The target is the IprA winged helix-turn-helix domain-containing protein from Gammaproteobacteria.

Target sequence: MTSLLAYHTSYMVYRDDLVLQQRTYSVIRNQLLEMMLLSEETRQRVSILEYIQDRTLLSRSSILNVLSALKKGGYIAFARGGYLQNIVSLPEKF

Starting minibinder sequence: HSPEELRQAAIQRIIDENIGEQVGTLLKMRKVVGDSDPELYDQIDEMIDKLYDASGTATVEEYMALAKKFMKVAKKFAERYQ

A model of the two together, with the target as the first chain:
């Protein structure tokens, strides 16, 4: 058994999904959809980068690369200072 | 992939890692500034936006220009907040 029960359970699911199914974009897409469930006021106080970084194992550079590409493609809109303003559309694969 | 393509990808990865660190630092600085210096807060937000736009596509020259601007913001922060 690895170290912490919470970490063990999380890594067993994560490992299976990472090896077989999950991709960096898929993880970020889910986080963006979750952020849209927040009220507008709350969403404008929560940095996109910090939100995703705190909830995933992704590096800052990996997250920023995807976010920048999604913005440039017209799929999402940022508010000044790195906040999520709106999702126009999110493709299933990117 | 050609050796040149691999070299350019490695350079881009280094740039993007530095951008990520700079954005992380700016977010920490913005929390410290809060409402106490609205002009600096706005300069931090501007820098964050520029770095978001640069991630994935900035050339070495473009990144060097952004890094100089980042250092000016960091210097203003250090002067008032250490």
């Amino acid at each position: 058994m690895t170290s912490l029960l919470a970490y063990h359970t999380s890594y067993m699911v994560y490992r299976d999904d990472l090896v077989l199914q999950q991709r960096t974009y898929s993880v970020i897409r889910n986080q963006l959809l979750e952020m849209m469930l927040l009220s507008e006021e709350t969403r404008q106080r929560v940095s996109i980068l910090e939100y995703i970084q705190d909830r995933t194992l992704l590096s800052r550079s990996s997250i920023l690369n995807v976010l920048s590409a999604l913005k440039k493609g017209g799929y999402i809109a940022f508010a000044r200072g790195g906040y999520l303003q709106n999702i126009v559309s999110l493709p299933e694969k990117f | 992939h050609s050796p040149e393509e691999l070299r350019q990808a490695a350079i881009q990865r280094i740039i993007d890692e530095n951008i990520g660190e700079q954005v992380g630092t700016l977010l920490k600085m913005r929390k410290v500034v809060g409402d106490s210096d609205p002009e600096l807060y706005d300069q931090i937000d501007e820098m964050i936006d520029k770095l978001y736009d640069a991630s994935g596509t900035a050339t070495v020259e473009e990144y060097m220009a952004l890094a100089k601007k980042f250092m000016k913001v960091a210097k203003k922060f250090a002067e008032r907040y250490q």

All structures and effects described here came from computational predictions assessed at the binding interface, and none was measured.

## Step 1: Glu17→Arg

In silico, the Glu17→Arg variant's affinity declined relative to the parent sequence, here the starting design. Both side chains, on the binder's first helix, only grazed the target's Ser61. Binder Tyr52 gained packing against target Leu67, so the contacts did not explain the decline.

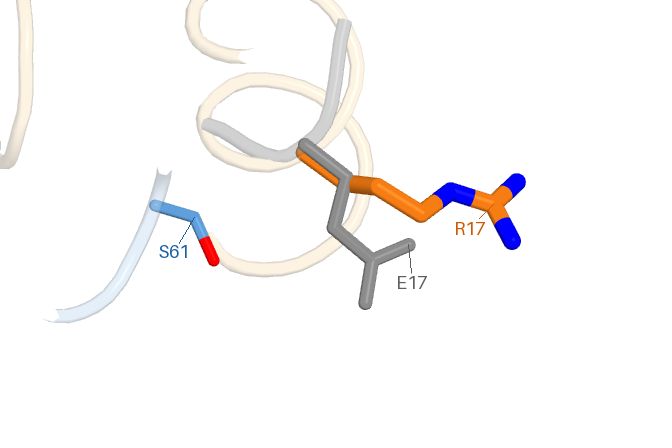
Glu17→Arg beside Ser61, with the old side chain in gray, the new one in orange and the target in blue. The close-ups each come from a single predicted structure, whose polar contacts are dashed; the description keeps to bonds found in a majority of the models.

## Step 2: Asp16→Gln and Asp45→Tyr

Asp16→Gln with Asp45→Tyr was predicted to come out far behind the parent sequence. Asp16 had rested against the target's Asn65, and Asp45, on the second helix, against its Arg80 and Gly81. Both replacements were larger and uncharged, but the variant could not be placed reliably on the target, and neither could be singled out.

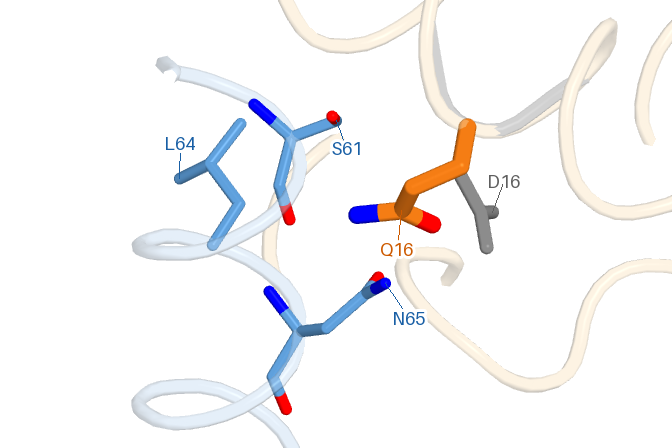
Asp16→Gln near target Ser61, Leu64 and Asn65, with the variant laid onto the earlier pose.

## Step 3: Leu27→Pro

With Leu27→Pro in place, modelled binding was much weaker than for the parent sequence. Leu27 had packed against the target's Leu49 and Glu50, whereas proline made no lasting contact. Binder Lys31 also lost its salt bridge to Glu50. Proline cannot donate a backbone hydrogen bond, so it probably disturbed the first helix too.

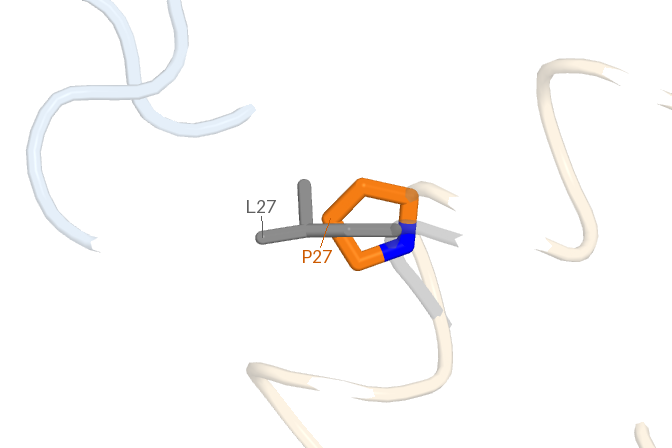
Leu27→Pro, with the old binder laid onto the new pose and no target residue close enough to draw.

## Step 4: Asp16→Tyr and Ile19→Leu

The computed affinity of the Asp16→Tyr, Ile19→Leu variant fell far below that of the parent sequence. Asp16 had lain against the target's Asn65, while Ile19 only brushed its Leu64. No dependable binding arrangement emerged. A second failure involving Asp16 cast suspicion on that position, although another substitution had accompanied it each time.

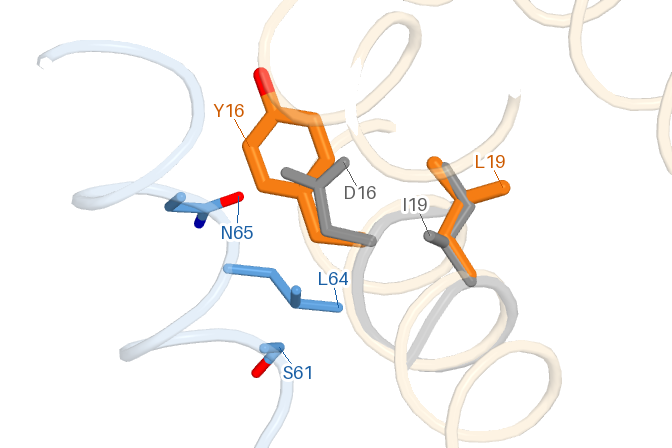
Asp16→Tyr and Ile19→Leu near target Ser61, Leu64 and Asn65, with the variant laid onto the earlier pose.

## Step 5: Gly20→Ala and Ile48→Trp

Gly20→Ala with Ile48→Trp was expected to finish far behind the parent sequence. Gly20, on the first helix, had skimmed the target's Arg60 and Leu64, and Ile48, on the second, had packed against its Gly81. Both substitutions added bulk, so crowding was plausible, but the complex was too uncertain to show where.

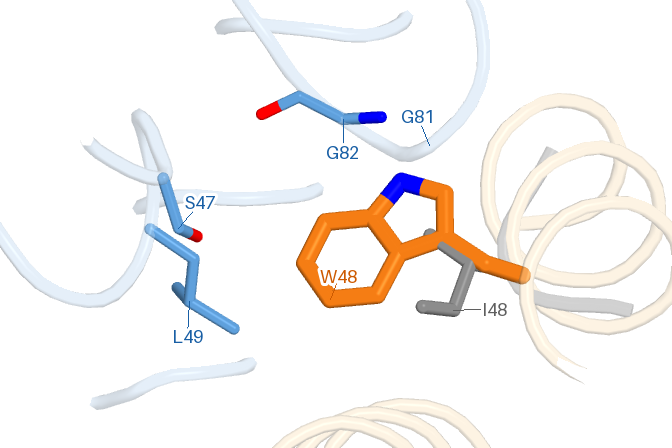
Ile48→Trp near target Ser47, Leu49, Gly81 and Gly82, with the variant laid onto the earlier pose.

## Step 6: Leu27→Glu and Asp45→Ser

With Leu27→Glu and Asp45→Ser in place, predicted binding was stronger than for the parent sequence. Position 27 exchanged packing on the target's Leu49 and Glu50 for a hydrogen bond to its Ser47, suggesting that this spot welcomed a polar group. The smaller Ser45 drew back from target Arg80 and Gly81.

Elsewhere, binder Tyr52 gained packing on target Leu67, and binder Asp42 lost a backbone hydrogen bond to Arg80. The credit could not be divided, and both substitutions entered the new parent sequence.

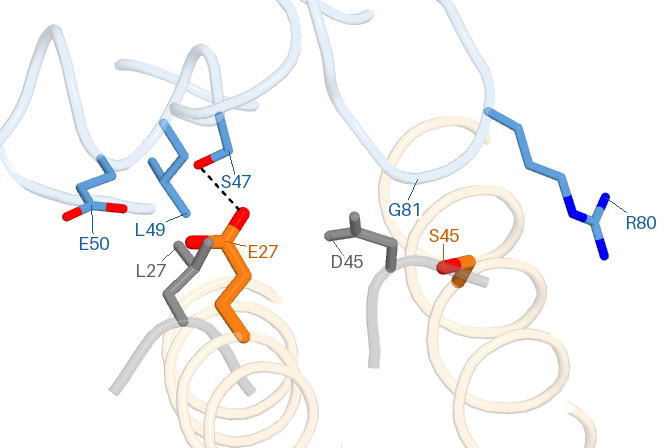
Leu27→Glu and Asp45→Ser with target Ser47, Leu49, Glu50, Arg80 and Gly81.

## Step 7: Asp49→Ser and Tyr52→Leu

In silico, Asp49→Ser with Tyr52→Leu lowered affinity relative to the parent sequence. Ser49 kept the hydrogen bond to the target's Gly81 backbone but no longer packed on its Arg80, which binder Glu46 now engaged through a salt bridge. Leu52 retained target Leu64, Phe78 and Ser68 but lost Leu67 and Gly82. Either shortened side chain could have been responsible.

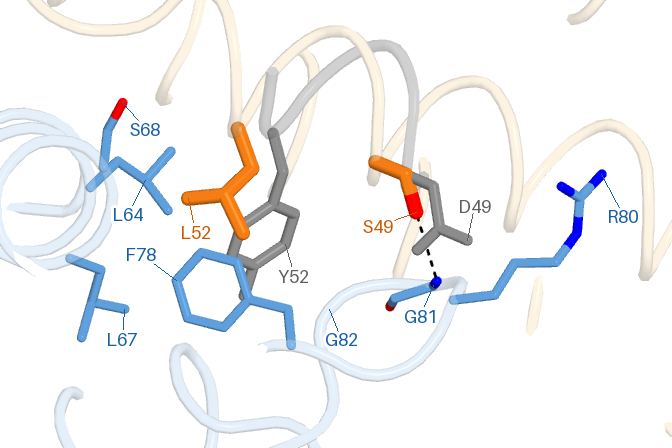
Tyr52→Leu and Asp49→Ser with target Leu64, Leu67, Phe78, Arg80 and Gly81.

## Step 8: Tyr41→Ile and Asp49→Gln

The Tyr41→Ile, Asp49→Gln variant was predicted to trail the parent sequence by a wide margin. Ile41 lost tyrosine's light touch on the target's Tyr83. Gln49 still bonded to the target's Gly81 backbone but gave up packing on Arg80. Binder Glu46 again paired with Arg80, while binder Glu27 came close to the target's Glu50, a potentially repulsive meeting of like charges.

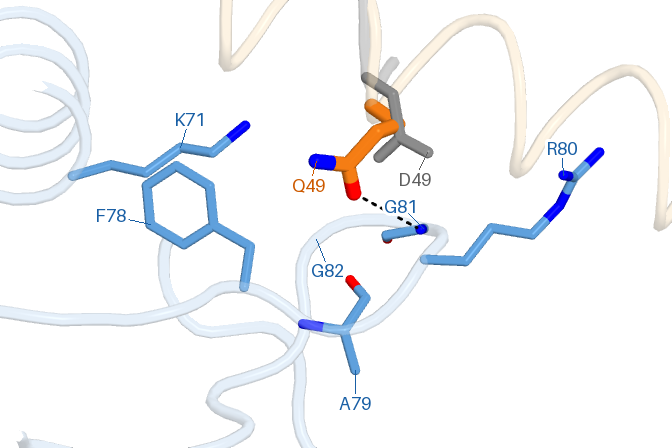
Asp49→Gln near target Lys71, Phe78, Arg80 and Gly81.

## Step 9: Glu17→Ala and Ile48→Glu

With Glu17→Ala and Ile48→Glu, computed binding was far weaker than for the parent sequence, and no trustworthy complex was obtained. Glu17 had hardly reached the target's Ser61, while Ile48 had packed on its Gly81. Burying a carboxylate in place of a hydrophobic side chain could have been costly, though this pair did not isolate that effect.

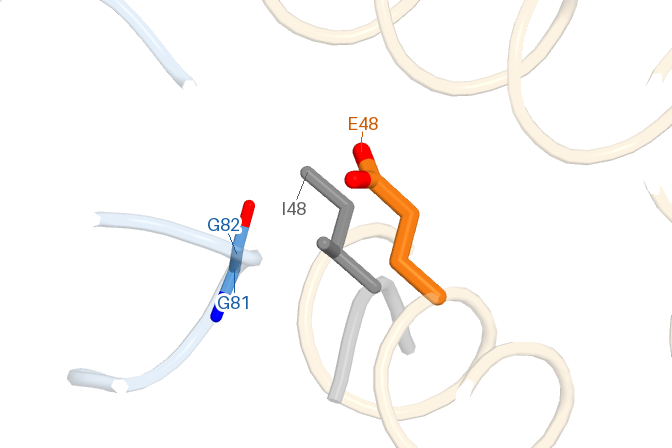
Ile48→Glu beside target Gly81 and Gly82.

## Step 10: Glu17→Gln and Asp49→Gln

Predicted affinity dropped steeply from the parent sequence with Glu17→Gln and Asp49→Gln. The binder's placement was unresolved, leaving the fate of Asp49's contacts with target Arg80 and Gly81 unknown. Both substitutions removed negative charge, which may have mattered against a target surface rich in arginine and lysine.

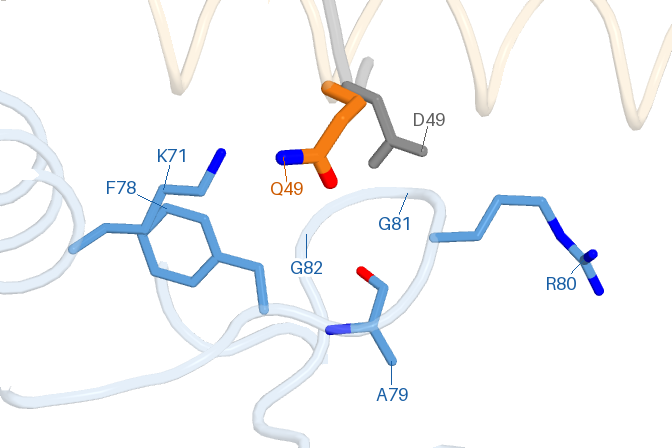
Asp49→Gln with target Lys71, Phe78, Arg80 and Gly81.

## Step 11: Glu46→Phe and Tyr52→Trp

Glu46→Phe with Tyr52→Trp was expected to land behind the parent sequence. Phe46, like the glutamate, only grazed the target's Arg80. Trp52 kept tyrosine's contacts except the one with target Gly82, so the larger ring found no new partner. Binder Asp16 and Ser55 each lost a hydrogen bond to target Asn65, which new backbone bonds to target Arg80 and Lys72 apparently did not offset.

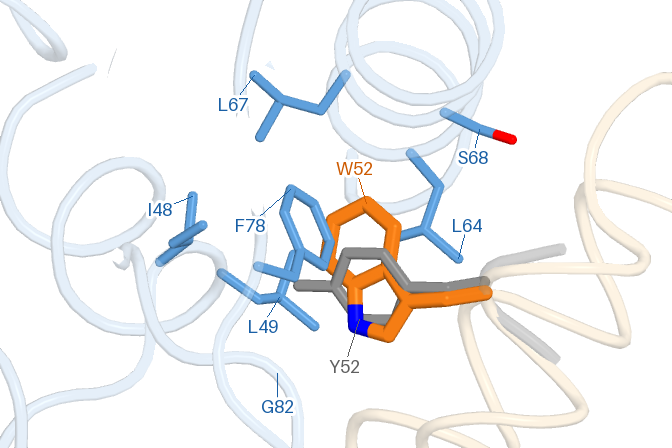
Tyr52→Trp among target Leu49, Leu64, Leu67, Ser68, Phe78 and Gly82.

## Step 12: Arg30→Met and Ser55→Asn

With Arg30→Met and Ser55→Asn in place, modelled binding was weaker than for the parent sequence. Methionine still packed on the target's Tyr83 but could not reproduce arginine's hydrogen bonds to that residue and the Gly81 backbone. In the loop after the second helix, Asn55 reached target Lys72 but lost packing on Leu64 and the bond to Asn65's backbone. Binder Val23 also slipped off target Leu49.

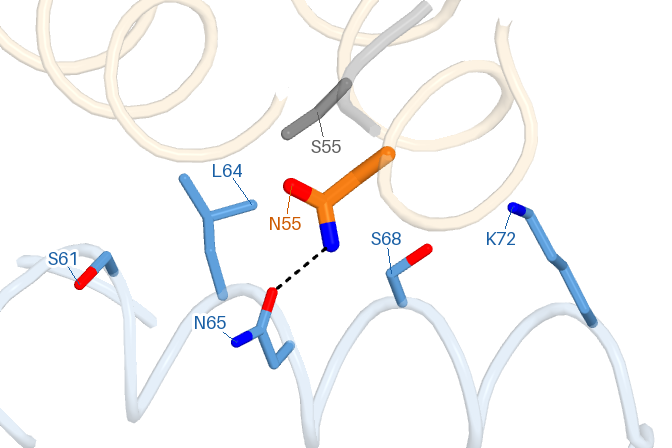
Ser55→Asn with target Ser61, Leu64, Asn65, Ser68 and Lys72.

## Step 13: Glu21→Pro and Val23→Glu

In silico, the Glu21→Pro, Val23→Glu variant lost affinity relative to the parent sequence. The salt bridge to the target's Arg60 passed from position 21 to Glu23, which also kept valine's packing on target Leu49 and Leu64. Proline within the helix, or a charge beside those leucines, may have outweighed new contacts between the binder's N-terminal end and target Tyr14.

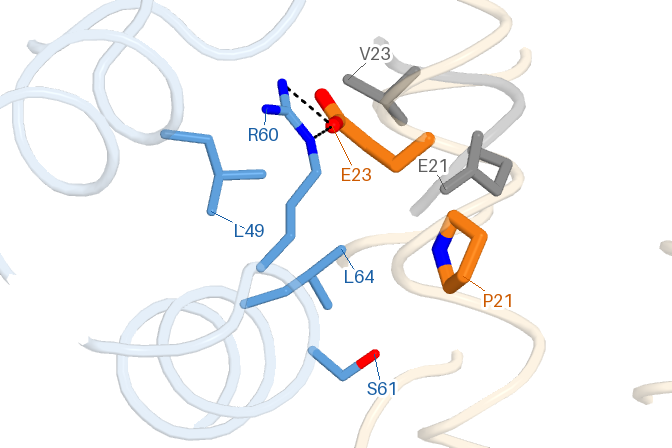
Val23→Glu and Glu21→Pro with target Leu49, Arg60, Ser61 and Leu64.

## Step 14: Glu21→Asp and Tyr52→Leu

Glu21→Asp with Tyr52→Leu was predicted to come out ahead of the parent sequence. Asp21 preserved the salt bridge to the target's Arg60. Leu52 kept packing on target Leu64 and Phe78 and the backbone hydrogen bond to Ser68, but lost Leu67 and Gly82. The contacts did not account for the gain.

Leucine was evidently acceptable here, which pointed toward Asp49→Ser as the likelier liability in step 7. Both new substitutions joined the parent sequence.

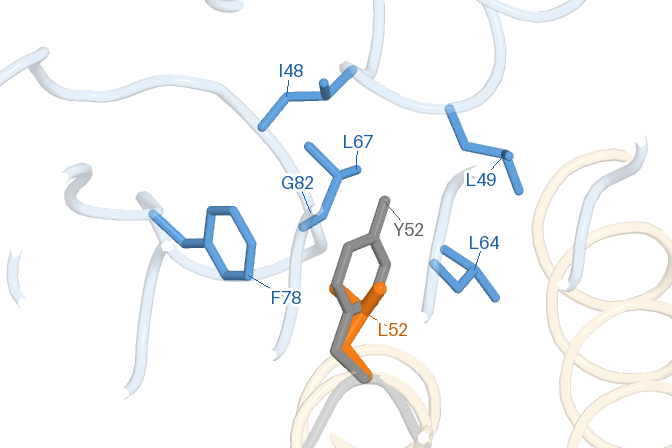
Tyr52→Leu among target Leu49, Leu64, Leu67, Phe78 and Gly82.

## Step 15: Asp16→Lys and Glu17→Arg

With Asp16→Lys and Glu17→Arg, computed binding was much weaker than for the parent sequence. Lys16 packed on the target's Ser61 and Asn65 but lacked aspartate's hydrogen bond to Asn65, and Arg17 merely brushed Ser61. Binder Ser55 and Gly56 also lost bonds to Asn65, and binder Asp49 lost a salt bridge to target Arg80. The double charge reversal seemed to unsettle contacts well beyond its own site.

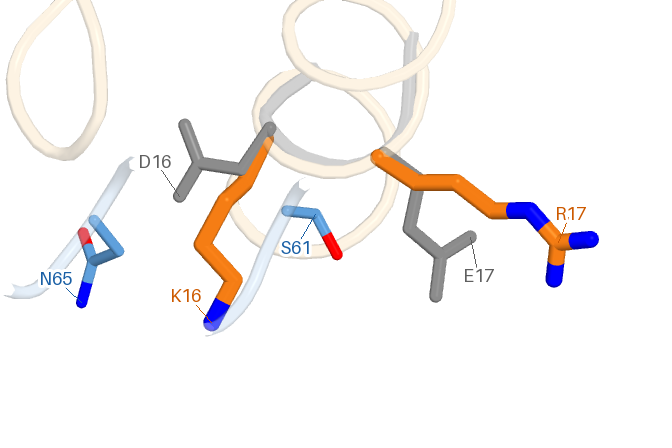
Asp16→Lys and Glu17→Arg near target Ser61 and Asn65, with the old binder laid onto the new pose.

## Step 16: Glu27→Val and Arg30→Ala

The modelled affinity of the Glu27→Val, Arg30→Ala variant fell far below that of the parent sequence, and its position on the target was uncertain. Glu27 had hydrogen-bonded to the target's Ser47 and packed on Leu49, while Arg30 had held its Gly81 and Tyr83. Neither replacement could form side-chain hydrogen bonds, so neighboring polar anchors were probably lost together.

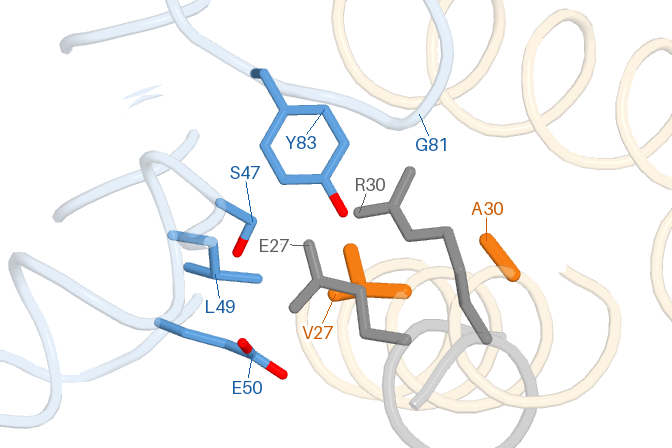
Glu27→Val and Arg30→Ala with target Ser47, Leu49, Glu50, Gly81 and Tyr83.

## Step 17: Asp16→Tyr and Asp42→Glu

Asp16→Tyr with Asp42→Glu was expected to fall far behind the parent sequence, and yielded no credible complex. Asp16 had bonded to the target's Asn65, and Asp42 had formed a salt bridge with its Arg80. Because glutamate preserved that charge, and Tyr16 had also failed in step 4, the tyrosine was the stronger suspect.

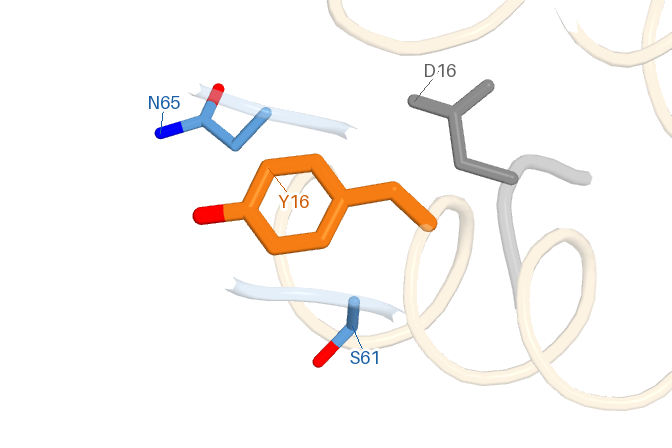
Asp16→Tyr beside target Ser61 and Asn65.

## Step 18: Arg30→Val

With Arg30→Val alone, predicted binding was weaker than for the parent sequence. The short, nonpolar valine kept none of arginine's packing or hydrogen bonds with target Gly81 and Tyr83, and binder Asp21 lost its salt bridge to target Arg60. This isolated change supported the inference from steps 12 and 16 that arginine's reach and hydrogen-bond donors mattered.

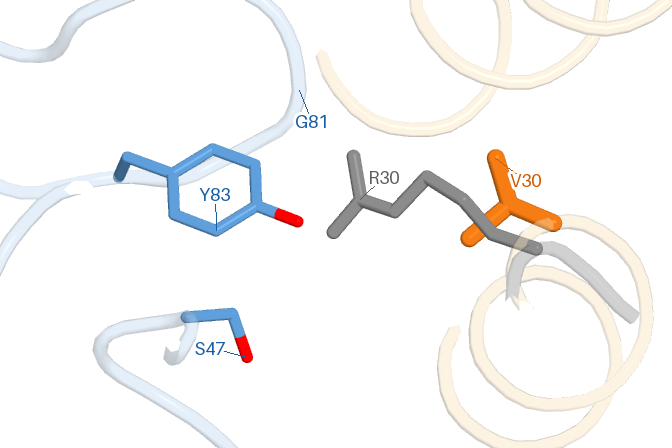
Arg30→Val with target Ser47, Gly81 and Tyr83.

## Step 19: Ile48→Trp

In silico, the Ile48→Trp variant's affinity improved over the parent sequence, and the substitution was kept. Isoleucine had packed only on the target's Gly81, whereas the broad indole ring also covered its Leu64, Phe78 and Gly82. Binder Leu52 gained packing on target Leu67. This fuller hydrophobic fit apparently outweighed the loss of salt bridges from binder Asp21 to target Arg60 and binder Asp49 to target Arg80.

The same tryptophan had failed in step 5, alongside Ala20 and in a background that still held Tyr52. Either Ala20 was at fault or later substitutions, perhaps the smaller Leu52, had made room.

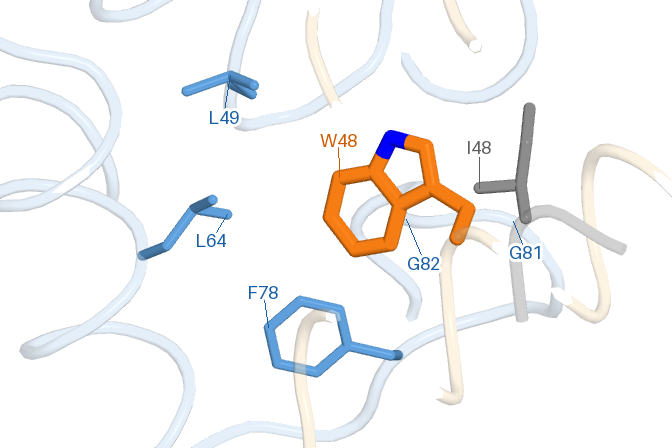
Ile48→Trp among target Leu49, Leu64, Phe78, Gly81 and Gly82.

## What the predictions favored

The best design carried Glu21→Asp, Leu27→Glu, Asp45→Ser, Ile48→Trp and Tyr52→Leu. It had a confidently modelled interface and was predicted to bind far better than the starting design.

Final sequence: HSPEELRQAAIQRIIDENIGDQVGTLEKMRKVVGDSDPELYDQISEMWDKLLDASGTATVEEYMALAKKFMKVAKKFAERYQ

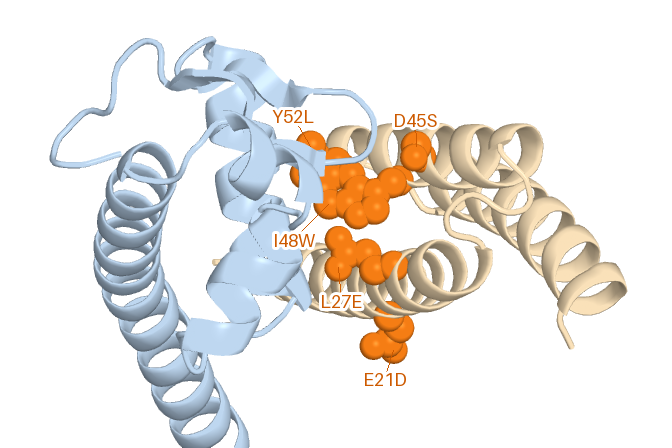
The whole final complex, with the target in pale blue, the binder in pale orange and side chains that differ from the start as orange spheres.

The predictions favored a hydrophobic center, with a large aromatic at binder position 48, leucine at 52 and valine at 23 together covering the target's Leu49, Leu64, Leu67 and Phe78.

Around it, they favored well-placed polar groups. Binder Arg30 bonded to target Gly81 and Tyr83, Glu27 to Ser47, and Asp49 to the Gly81 backbone, while the small loop residues Ser55, Gly56 and Thr57 engaged target Asn65, Ser68 and Lys72. Binder Lys31, Asp42 and Asp53 complemented the charges of target Glu50, Arg80 and Lys71, respectively, although they were never varied in isolation.

The changes to avoid were proline in the first helix, nonpolar replacements for Arg30, charge at 23 or 48, and loss of the acids at 16, 17 or 49. Much of that evidence came from paired substitutions, with the clearest single-position support for keeping Glu17 and Arg30, excluding proline at 27 and, in the final background, placing tryptophan at 48.